Substitutions in a minibinder against septicolysin

Target, septicolysin: MKLAEALVQRKAVKEKLERLKQRLCDNAKVQEGDRPNEDPTVLLREVDSTLTELETLTVRINRTNIATAMPDGSGTLMEAIARRDMLNLKRAILESVIDGAGPPRERWVMTRSEIKWRPTVDVAQVQKEIDALAKAYRELDTQIQAVNWTAELAE

Starting minibinder: DDRRERRRRRELIEEAAEQARYIEFIIYILKKMKKNGNDGLKDDPERFKEILEEYIRFLEALKNGGDLDELEKMGERLFDNFSRLLHALFQ

The two are predicted to dock like this:
Amino acid sequence: MKLAEALVQRKAVKEKLERLKQRLCDNAKVQEGDRPNEDPTVLLREVDSTLTELETLTVRINRTNIATAMPDGSGTLMEAIARRDMLNLKRAILESVIDGAGPPRERWVMTRSEIKWRPTVDVAQVQKEIDALAKAYRELDTQIQAVNWTAELAE
Amino acid sequence: DDRRERRRRRELIEEAAEQARYIEFIIYILKKMKKNGNDGLKDDPERFKEILEEYIRFLEALKNGGDLDELEKMGERLFDNFSRLLHALFQ
């Protein structure tokens, strides 16, 4: 099976677990004299079976990420994913910095609002870096996605 | 200039066609999983079918000589949207 198919299956298993959790929560207690709509013991067995499936997929996906080389020789798929995620994290941090460098969002209190604020960073330069990070992220993510469609899932 | 425009148009066609094949494969996977009783997914094959139809219309506009500046903007939106959907799906 392709790595992309395994990633889709993992998403489906995670969503199934979330619904099983909700069904368990809905059936975890009842009024005295009533029975739950679904048997919690059966739901718990389904959770266990589904967790085993998720564990197997997670391990096989991680092994594939480690064993797969990027076509450009830059390293493994795992290393490319980490680099992509750091590009996005840096972009998110810099976006927060720009938001913090803007005008105060809270209303001024007139009796104590004589303090003025100014940015201490070059906002235009930070915005250029944000744009460069977004481009680098998109280019690397495109390469990662292409590998997901061609890599075979490891055992 | 005219040669550069033809090359860029061809590149857009190739990229969109490749992504359309990925979308078709996702639809196949989602239908296969649903047939096997996996009711777990929020994602509906029909949602991805609508995206595929957008890609087909985009490919037709490219092949029929539509305005490249407009089609580059449309392509950027389509490719970014699909990239976000793939990221969510492969999480």
């Amino acid at each position: 099976m392709k790595l992309a198919e395994a990633l889709v299956q993992r998403k489906a298993v995670k969503e199934k677990l979330e619904r099983l959790k909700q069904r368990l929560c809905d059936n975890a207690k009842v009024q005295e004299g009533d029975r739950p709509n679904e048997d919690p013991t059966v739901l718990l067995r389904e959770v266990d079976s589904t967790l085993t499936e998720l564990e197997t997929l997670t391990v096989r996906i991680n092994r594939t990420n480690i064993a797969t080389a990027m076509p450009d020789g830059s390293g493994t798929l795992m290393e490319a994913i980490a680099r992509r995620d750091m590009l996005n994290l840096k972009r998110a941090i810099l976006e927060s910095v720009i938001d913090g460098a803007g005008p105060p969002r809270e209303r001024w209190v007139m009796t104590r609002s004589e303090i003025k604020w100014r940015p201490t960073v070059d906002v235009a330069q930070v915005q250029k870096e944000i744009d460069a990070l977004a481009k680098a992220y998109r280019e690397l993510d495109t390469q990662i996605q292409a590998v997901n469609w061609t890599a075979e899932l490891a055992e | 200039d005219d040669r550069r425009e033809r090359r860029r148009r061809r590149e857009l066609i190739e990229e969109a066609a490749e992504q359309a094949r990925y979308i078709e494969f996702i639809i196949y996977i989602l239908k296969k999983m649903k047939k096997n009783g996996n009711d777990g997914l929020k994602d509906d094959p029909e949602r991805f079918k609508e995206i595929l139809e957008e890609y087909i219309r985009f490919l037709e506009a490219l092949k029929n000589g539509g305005d490249l500046d407009e089609l580059e903007k449309m392509g950027e939106r389509l490719f970014d949207n699909f990239s976000r959907l793939l990221h969510a799906l492969f999480q």

All structures and binding effects described here were computed by a prediction model, and none was measured in a laboratory.

Variant 1. K34A+L41M+F90Y was made on the starting design, the first template (meaning the best design so far). Binder Lys34 had no steady target contact, Leu41 lay against target Lys11 and Ala12, and Phe90 sat among target Ala4, Leu7, Gln145, Asn148 and Trp149, its backbone hydrogen bonded to Arg10. With these substitutions present, the binder's predicted hold on the target loosened. The model could not place this variant reliably, so no contacts were available to explain the loss.

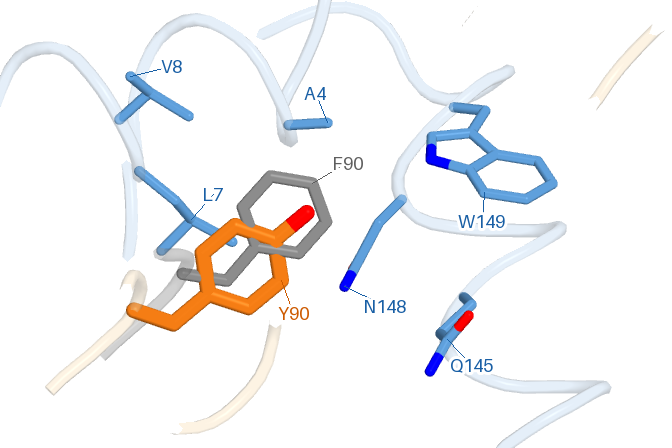
F90Y, with the old side chain in gray, the new one in orange, and target residues including Leu7, Gln145 and Trp149 in blue. Dashes in these pictures mark polar contacts in a single prediction; a bond that most other predictions lack is treated as absent in the text.

Variant 2. F25W+S83V+L89M+F90Y altered the binder's first and third helices. Phe25 had touched target Trp149, Ser83 had hydrogen bonded to target Asp141, Leu89 had covered target Val8, and Phe90 had reached from target Leu7 to Trp149. This variant was predicted to engage the target far less strongly than the template did. No dependable bound structure emerged, and the loss could not be assigned to any one substitution.

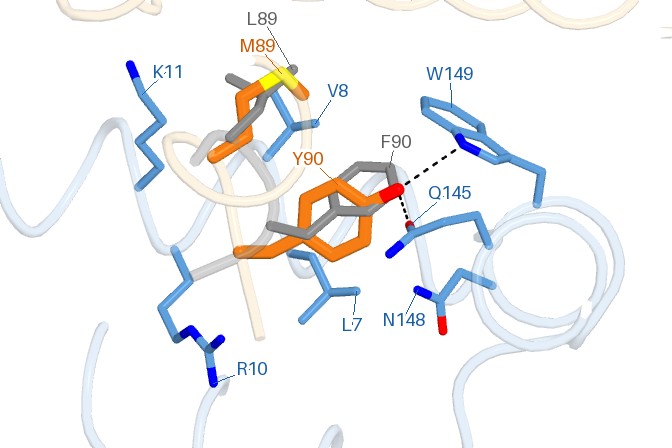
F90Y and L89M near target Leu7, Val8, Lys11 and Trp149.

Variant 3. F25G+N38Y+G40D+L41M removed the ring touching target Trp149 and reworked the loop after helix 1. There, Asn38 had no steady partner, the Gly40 backbone had hydrogen bonded to target Arg19, and Leu41 had met target Lys11 and Ala12. Swapping these in gave a far stronger predicted binder, which became the template. Tyr38 lay across target Ala12, Val13 and Lys16 and hydrogen bonded to Glu53, while Asp40 formed a salt bridge with target Arg19. Met41 kept leucine's partners. Gly25 only grazed target Trp149, but binder Ile29 now reached it, and binder Asp43 paired with target Lys11. The added aromatic surface and charge pairing plausibly anchored the loop, though no substitution was tested alone.

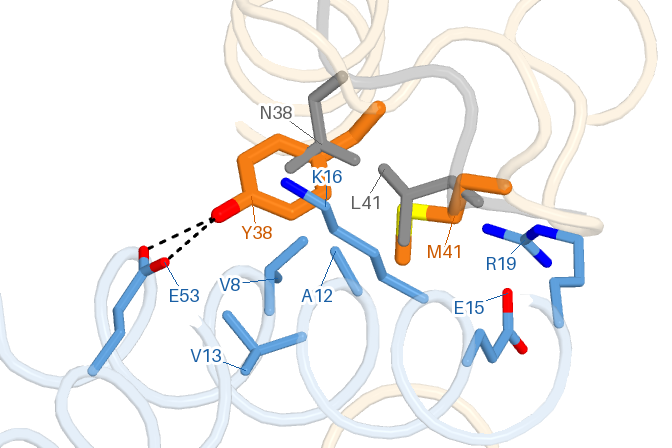
L41M and N38Y beside target Ala12, Val13, Lys16 and Glu53.

Variant 4. I26L+Y38W+M41W+F90M changed four packing residues. Ile26 had touched target Trp149, Tyr38 and Met41 had covered the area around target Ala12, and Phe90 had contacted target Ala4, Leu7, Val8, Gln145 and Trp149. When the binder took these on, its modelled engagement was severely impaired. Leu26 and Trp38 packed as before and Trp41 added target Glu15, but the hydrogen bond to target Glu53 disappeared and Met90 lost target Gln145 and Arg10. Binder Asp43 also parted from target Lys11. Two bulky indoles may have displaced the loop, although Met90 could also have contributed.

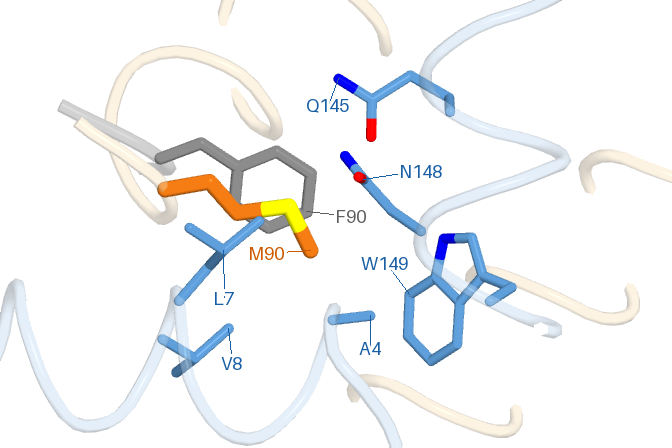
F90M among target Ala4, Leu7, Val8, Gln145 and Trp149.

Variant 5. I29V shortened a helix 1 residue that had rested on target Glu5, Val8 and Trp149. With this substitution made, the binder was predicted to bind far worse. Val29 kept Glu5 and Val8 but fell short of Trp149, and the salt bridge from binder Lys32 to target Glu5 was lost. Valine is branched like isoleucine but one carbon smaller, which suggested that reach across this hydrophobic patch mattered a great deal.

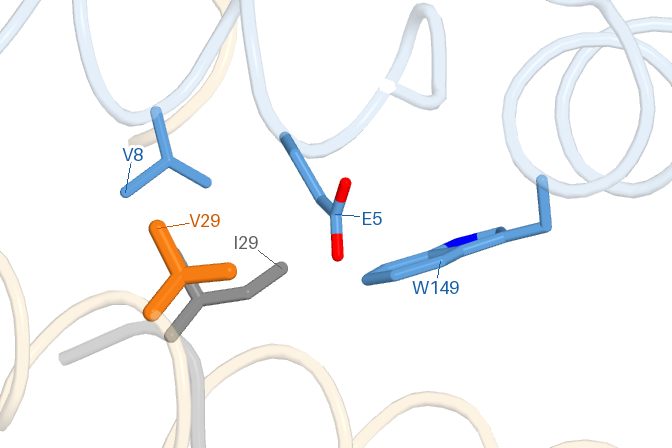
I29V facing target Glu5, Val8 and Trp149.

Variant 6. Y22F removed the hydroxyl from a helix 1 ring that had leaned on target Trp149. Compared with the template, this binder showed a loss of predicted affinity. Phe22 spread onto target Thr142, Gln145 and Ala146 as well, and binder Glu15 and Phe79 picked up target Arg138, while binder Tyr38 left target Lys16. The binder may have shifted at the loop's expense, but the contacts did not clearly explain the result.

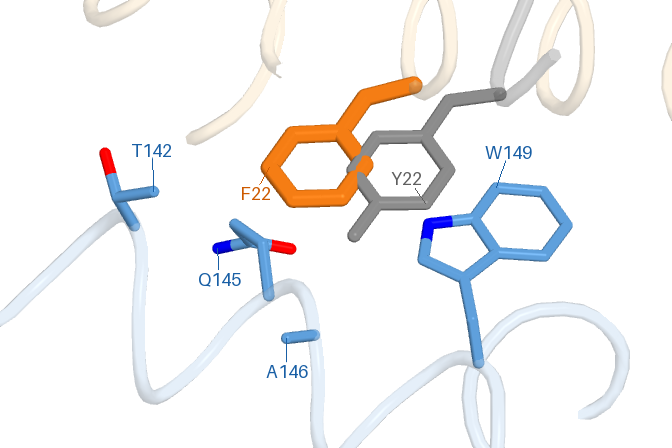
Y22F beside target Thr142, Gln145, Ala146 and Trp149.

Variant 7. A17E+Y22A+K32R+H87N involved helices 1 and 3. Ala17 had no steady partner, Tyr22 had touched target Trp149, Lys32 had paired with target Glu5, and His87 had hydrogen bonded to target Tyr137 and Asp141. With this set present, the computed hold on the target loosened. Glu17 found no partner, Ala22 still touched Trp149 and Arg32 preserved the salt bridge, but Asn87 bonded only to Tyr137. Losing the Asp141 bond, the broad ring at binder position 22, or both may have been responsible.

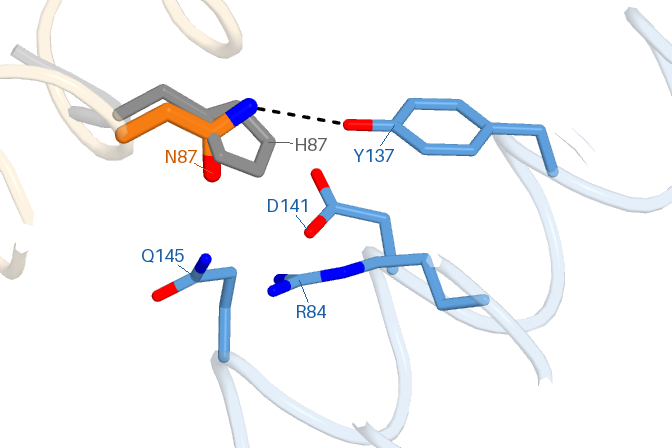
H87N near target Arg84, Tyr137, Asp141 and Gln145.

Variant 8. I29L+Y38H+D40N replaced the isoleucine on target Glu5, Val8 and Trp149, the tyrosine bonded to target Glu53, and the aspartate paired with target Arg19. In the model, this variant engaged the target far less strongly than the template did. Leu29 retained its partners, but His38 touched only target Ala12, and neutral Asn40 lay against Arg19 without a salt bridge. Binder Met41 also lost target Lys11. A weakened loop seemed the likeliest cause, though leucine's different shape could not be excluded.

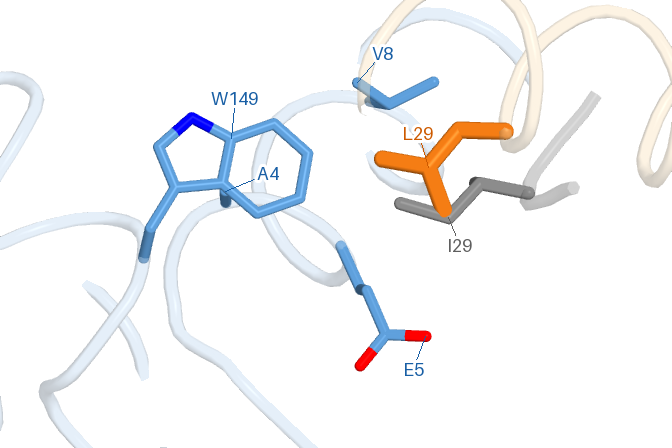
I29L facing target Ala4, Glu5, Val8 and Trp149.

Variant 9. I29E+L30F+F90V centred on target Val8, which Leu30 had only brushed and which Ile29 and Phe90 had both contacted along with target Trp149. Swapping these in left a far weaker predicted binder. Phe30 settled onto Val8 and Glu29 hydrogen bonded to target Gln9, but Glu29 also lost Trp149 and brought its negative charge close to target Glu5, whose bridge to binder Lys32 broke. The Val90 side chain reached only target Leu7. Charge repulsion and lost hydrophobic packing probably outweighed the gains.

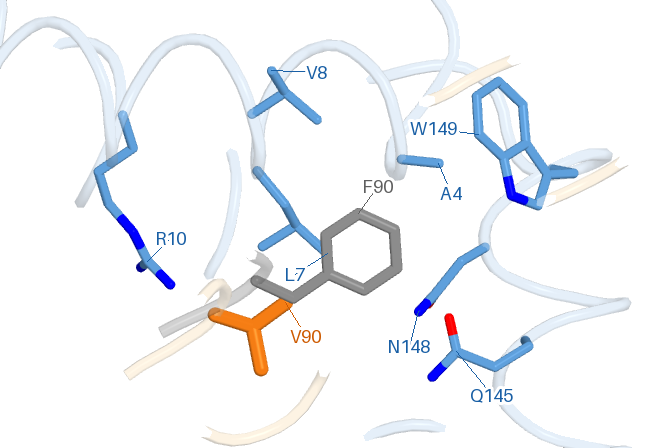
F90V with target Leu7, Val8, Arg10 and Trp149.

Variant 10. G25F+Y38N+K42G+Q91E restored two starting residues and changed two others. Gly25 had skimmed target Trp149, Tyr38 had engaged target Ala12, Val13, Lys16 and Glu53, and Lys42 and Gln91 had made backbone hydrogen bonds to target Glu15 and Lys14, respectively. Once the binder took these on, its predicted engagement was greatly impaired. Its position on the target was too uncertain to interpret. The loss was consistent with Gly25 or Tyr38 having helped in variant 3, without isolating either.

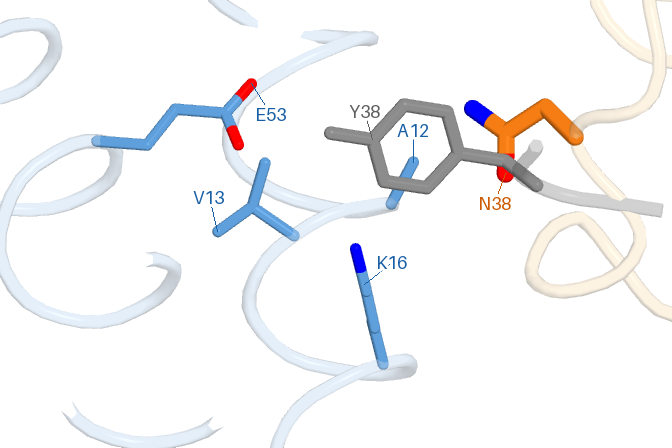
Y38N beside target Ala12, Val13, Lys16 and Glu53.

Variant 11. I29V+D40N+F90S changed two residues that had covered target Val8 and Trp149, plus the aspartate paired with target Arg19. With these substitutions made, the binder was expected to bind far worse. No trustworthy complex was obtained. I29V had been very costly alone, so any further harm from removing the loop charge or putting a small polar residue at position 90 could not be separated out.

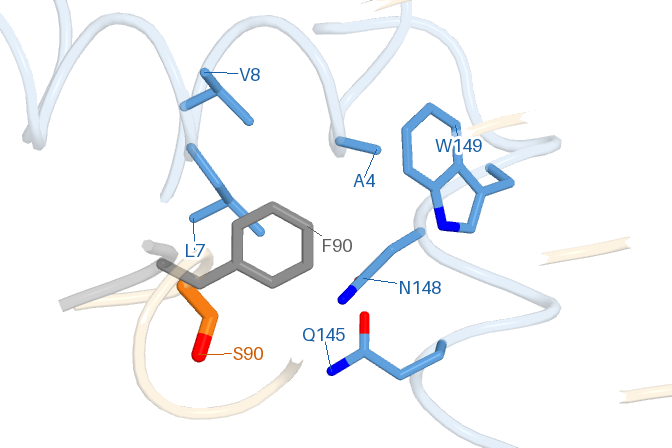
F90S among target Ala4, Leu7, Val8 and Trp149.

Variant 12. E18F put an aromatic ring on helix 1, where glutamate had made only glancing contact with target Ala146. Relative to the template, the binder carrying it showed a drop in computed affinity. Phe18 rested on target Thr142 and Ala146, but binder Ile26, Tyr38 and Phe90 lost their respective contacts with target Trp149, Lys16 and Ala4. The new bulk at the edge may have nudged the binder off more useful surfaces.

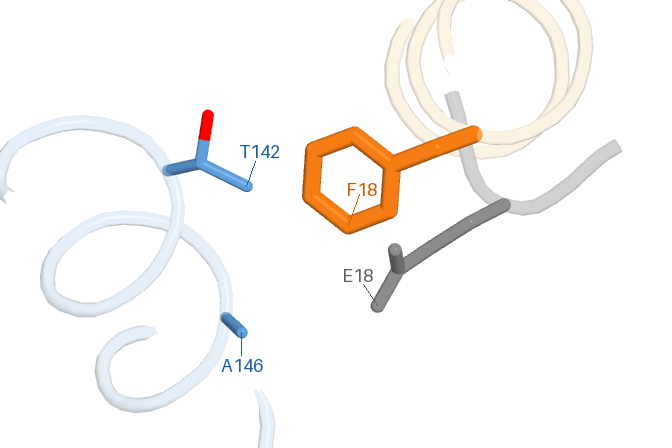
E18F next to target Thr142 and Ala146.

Variant 13. I29V+D43E+L89H replaced two hydrophobic residues that had touched target Val8, along with a loop aspartate that had paired with target Lys11 while lying near the like-charged target Glu15. With these present, the predicted hold loosened sharply. The model settled on no reliable binding arrangement. I29V might have been enough to account for this, though a more polar histidine beside Val8 could have added to the cost.

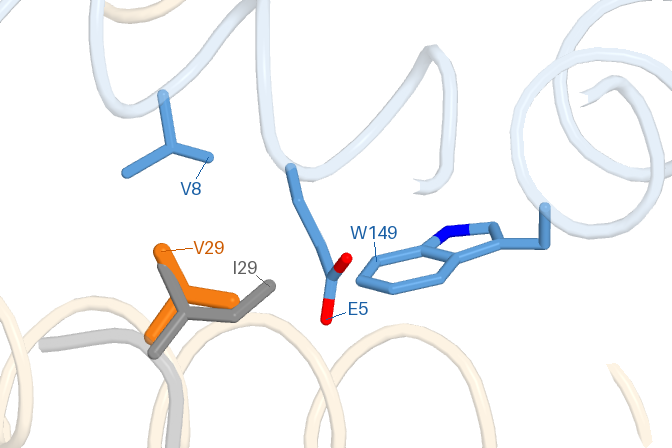
I29V with target Glu5, Val8 and Trp149.

Variant 14. I26V trimmed a helix 1 residue that had lain against target Trp149. This variant was predicted to engage the target about as strongly as the template did, and the template was kept. Val26 still touched Trp149, which probably explained why the same trim that was so costly at position 29 was tolerated one helical turn away.

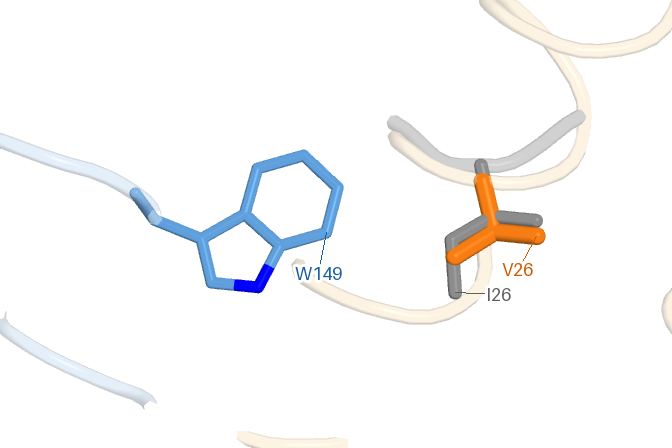
I26V beside target Trp149.

Variant 15. M33L changed a residue near the end of helix 1 that had contacted target Gln9. Swapping it in produced a stronger predicted binder, which became the template. Leu33 kept Gln9 and also reached target Val8. The branched, less flexible leucine likely fitted this spot more snugly and extended the hydrophobic cover over Val8.

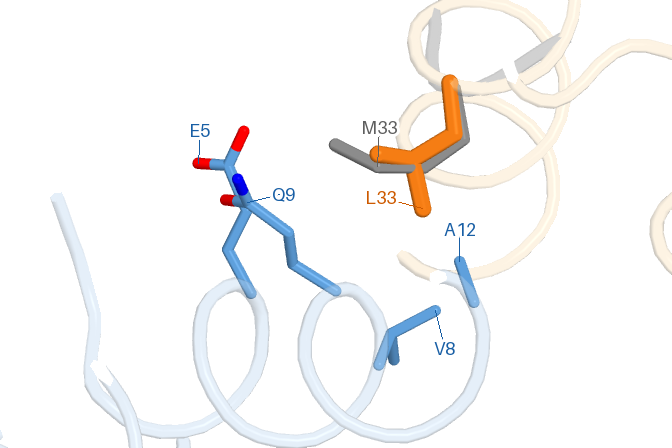
M33L near target Glu5, Val8, Gln9 and Ala12.

Variant 16. D44Y+F79Y+F90Y introduced three tyrosines. Asp44 in helix 2 and Phe79 in helix 3 had no steady target contacts, while Phe90 had touched target Ala4, Leu7, Val8 and Trp149. When the binder took these on, its predicted engagement was enhanced, and this variant became the template. Tyr44 lay on target Lys11, and Tyr79 met target Arg138 and hydrogen bonded to Asp141. Tyr90 kept only target Leu7 and the backbone bond to Arg10, and binder Asp43 lost its bridge to target Lys11. Tyrosine can lie along the carbon chains of lysine and arginine while offering a hydroxyl, so positions 44 and 79 plausibly supplied the gain. F90Y had also appeared in variants 1 and 2, and its own effect remained unknown.

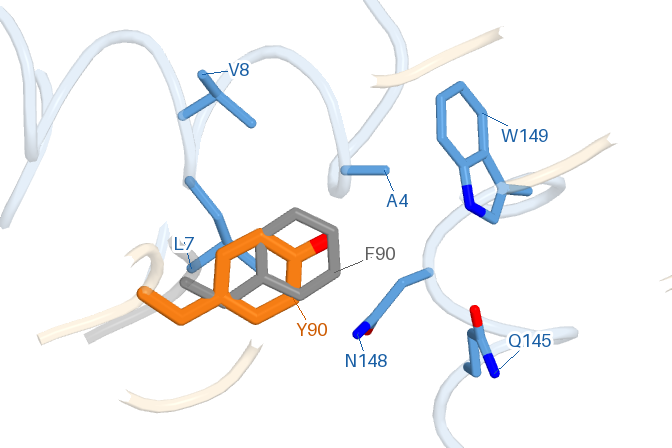
F90Y with target Ala4, Leu7, Val8 and Trp149.

Variant 17. Y22F+L33A+D40E touched three parts of the interface. Tyr22 had contacted target Gln145, Ala146 and Trp149, Leu33 had covered target Val8, Gln9 and Ala12, and Asp40 had paired with target Arg19. With these substitutions made, the binder was predicted to bind worse. Phe22 added target Thr142, but Ala33 made no steady contact, and the longer Glu40 touched Arg19 without forming the salt bridge. Binder Ser83 also lost its bond to target Asp141. Each substitution could have contributed, and Y22F had already been unfavorable alone.

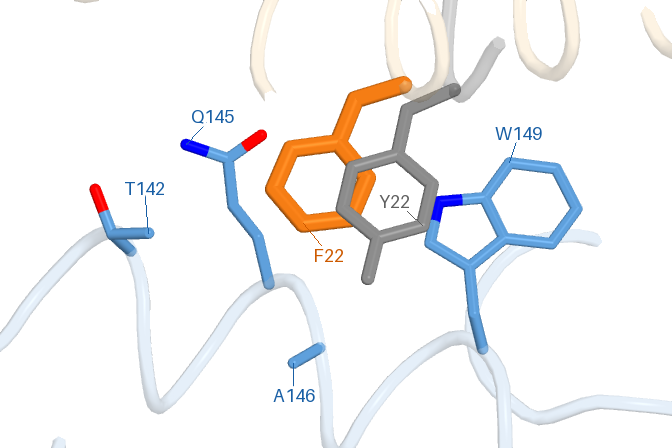
Y22F near target Thr142, Gln145, Ala146 and Trp149.

The best design was variant 16, which carried F25G+M33L+N38Y+G40D+L41M+D44Y+F79Y+F90Y. It was predicted to bind far better than the starting design, and its interface was modelled with confidence.

Final sequence: DDRRERRRRRELIEEAAEQARYIEGIIYILKKLKKNGYDDMKDYPERFKEILEEYIRFLEALKNGGDLDELEKMGERLYDNFSRLLHALYQ

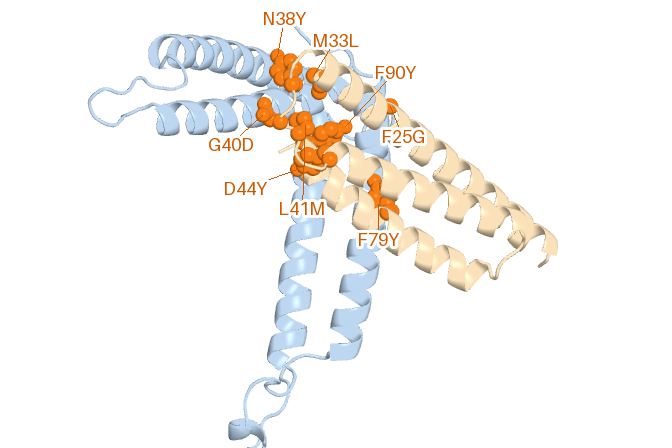
The whole final complex, with the target in pale blue, the binder in pale orange, and side chains that differ from the start as orange spheres.

The predictions favored hydrophobic cover over target Val8 and Trp149. The clearest evidence was for isoleucine at binder position 29, long enough to reach both, and leucine at 33. Position 26 accepted isoleucine or valine, while 22 preferred tyrosine to phenylalanine.

The other preferences were inferred from combined substitutions. In the binder's loop, the predictions favored Tyr38, which packed around target Ala12 and bonded to Glu53, and Asp40, whose length and charge suited target Arg19. These arrived together with Gly25 and Met41. Tyrosines at 44 and 79 appeared to suit target Lys11 and the Arg138 and Asp141 patch. Binder Ser83 and His87 supplied hydrogen bonds to target Tyr137 and Asp141, and every template kept an aromatic residue at 90 against target Leu7.

The predictions argued against shortening binder Ile29 or placing phenylalanine at 18. Less directly, they also disfavored an acid beside target Glu5, small side chains at binder positions 33 and 90, and replacements for Tyr38 or Asp40 that gave up their polar interactions.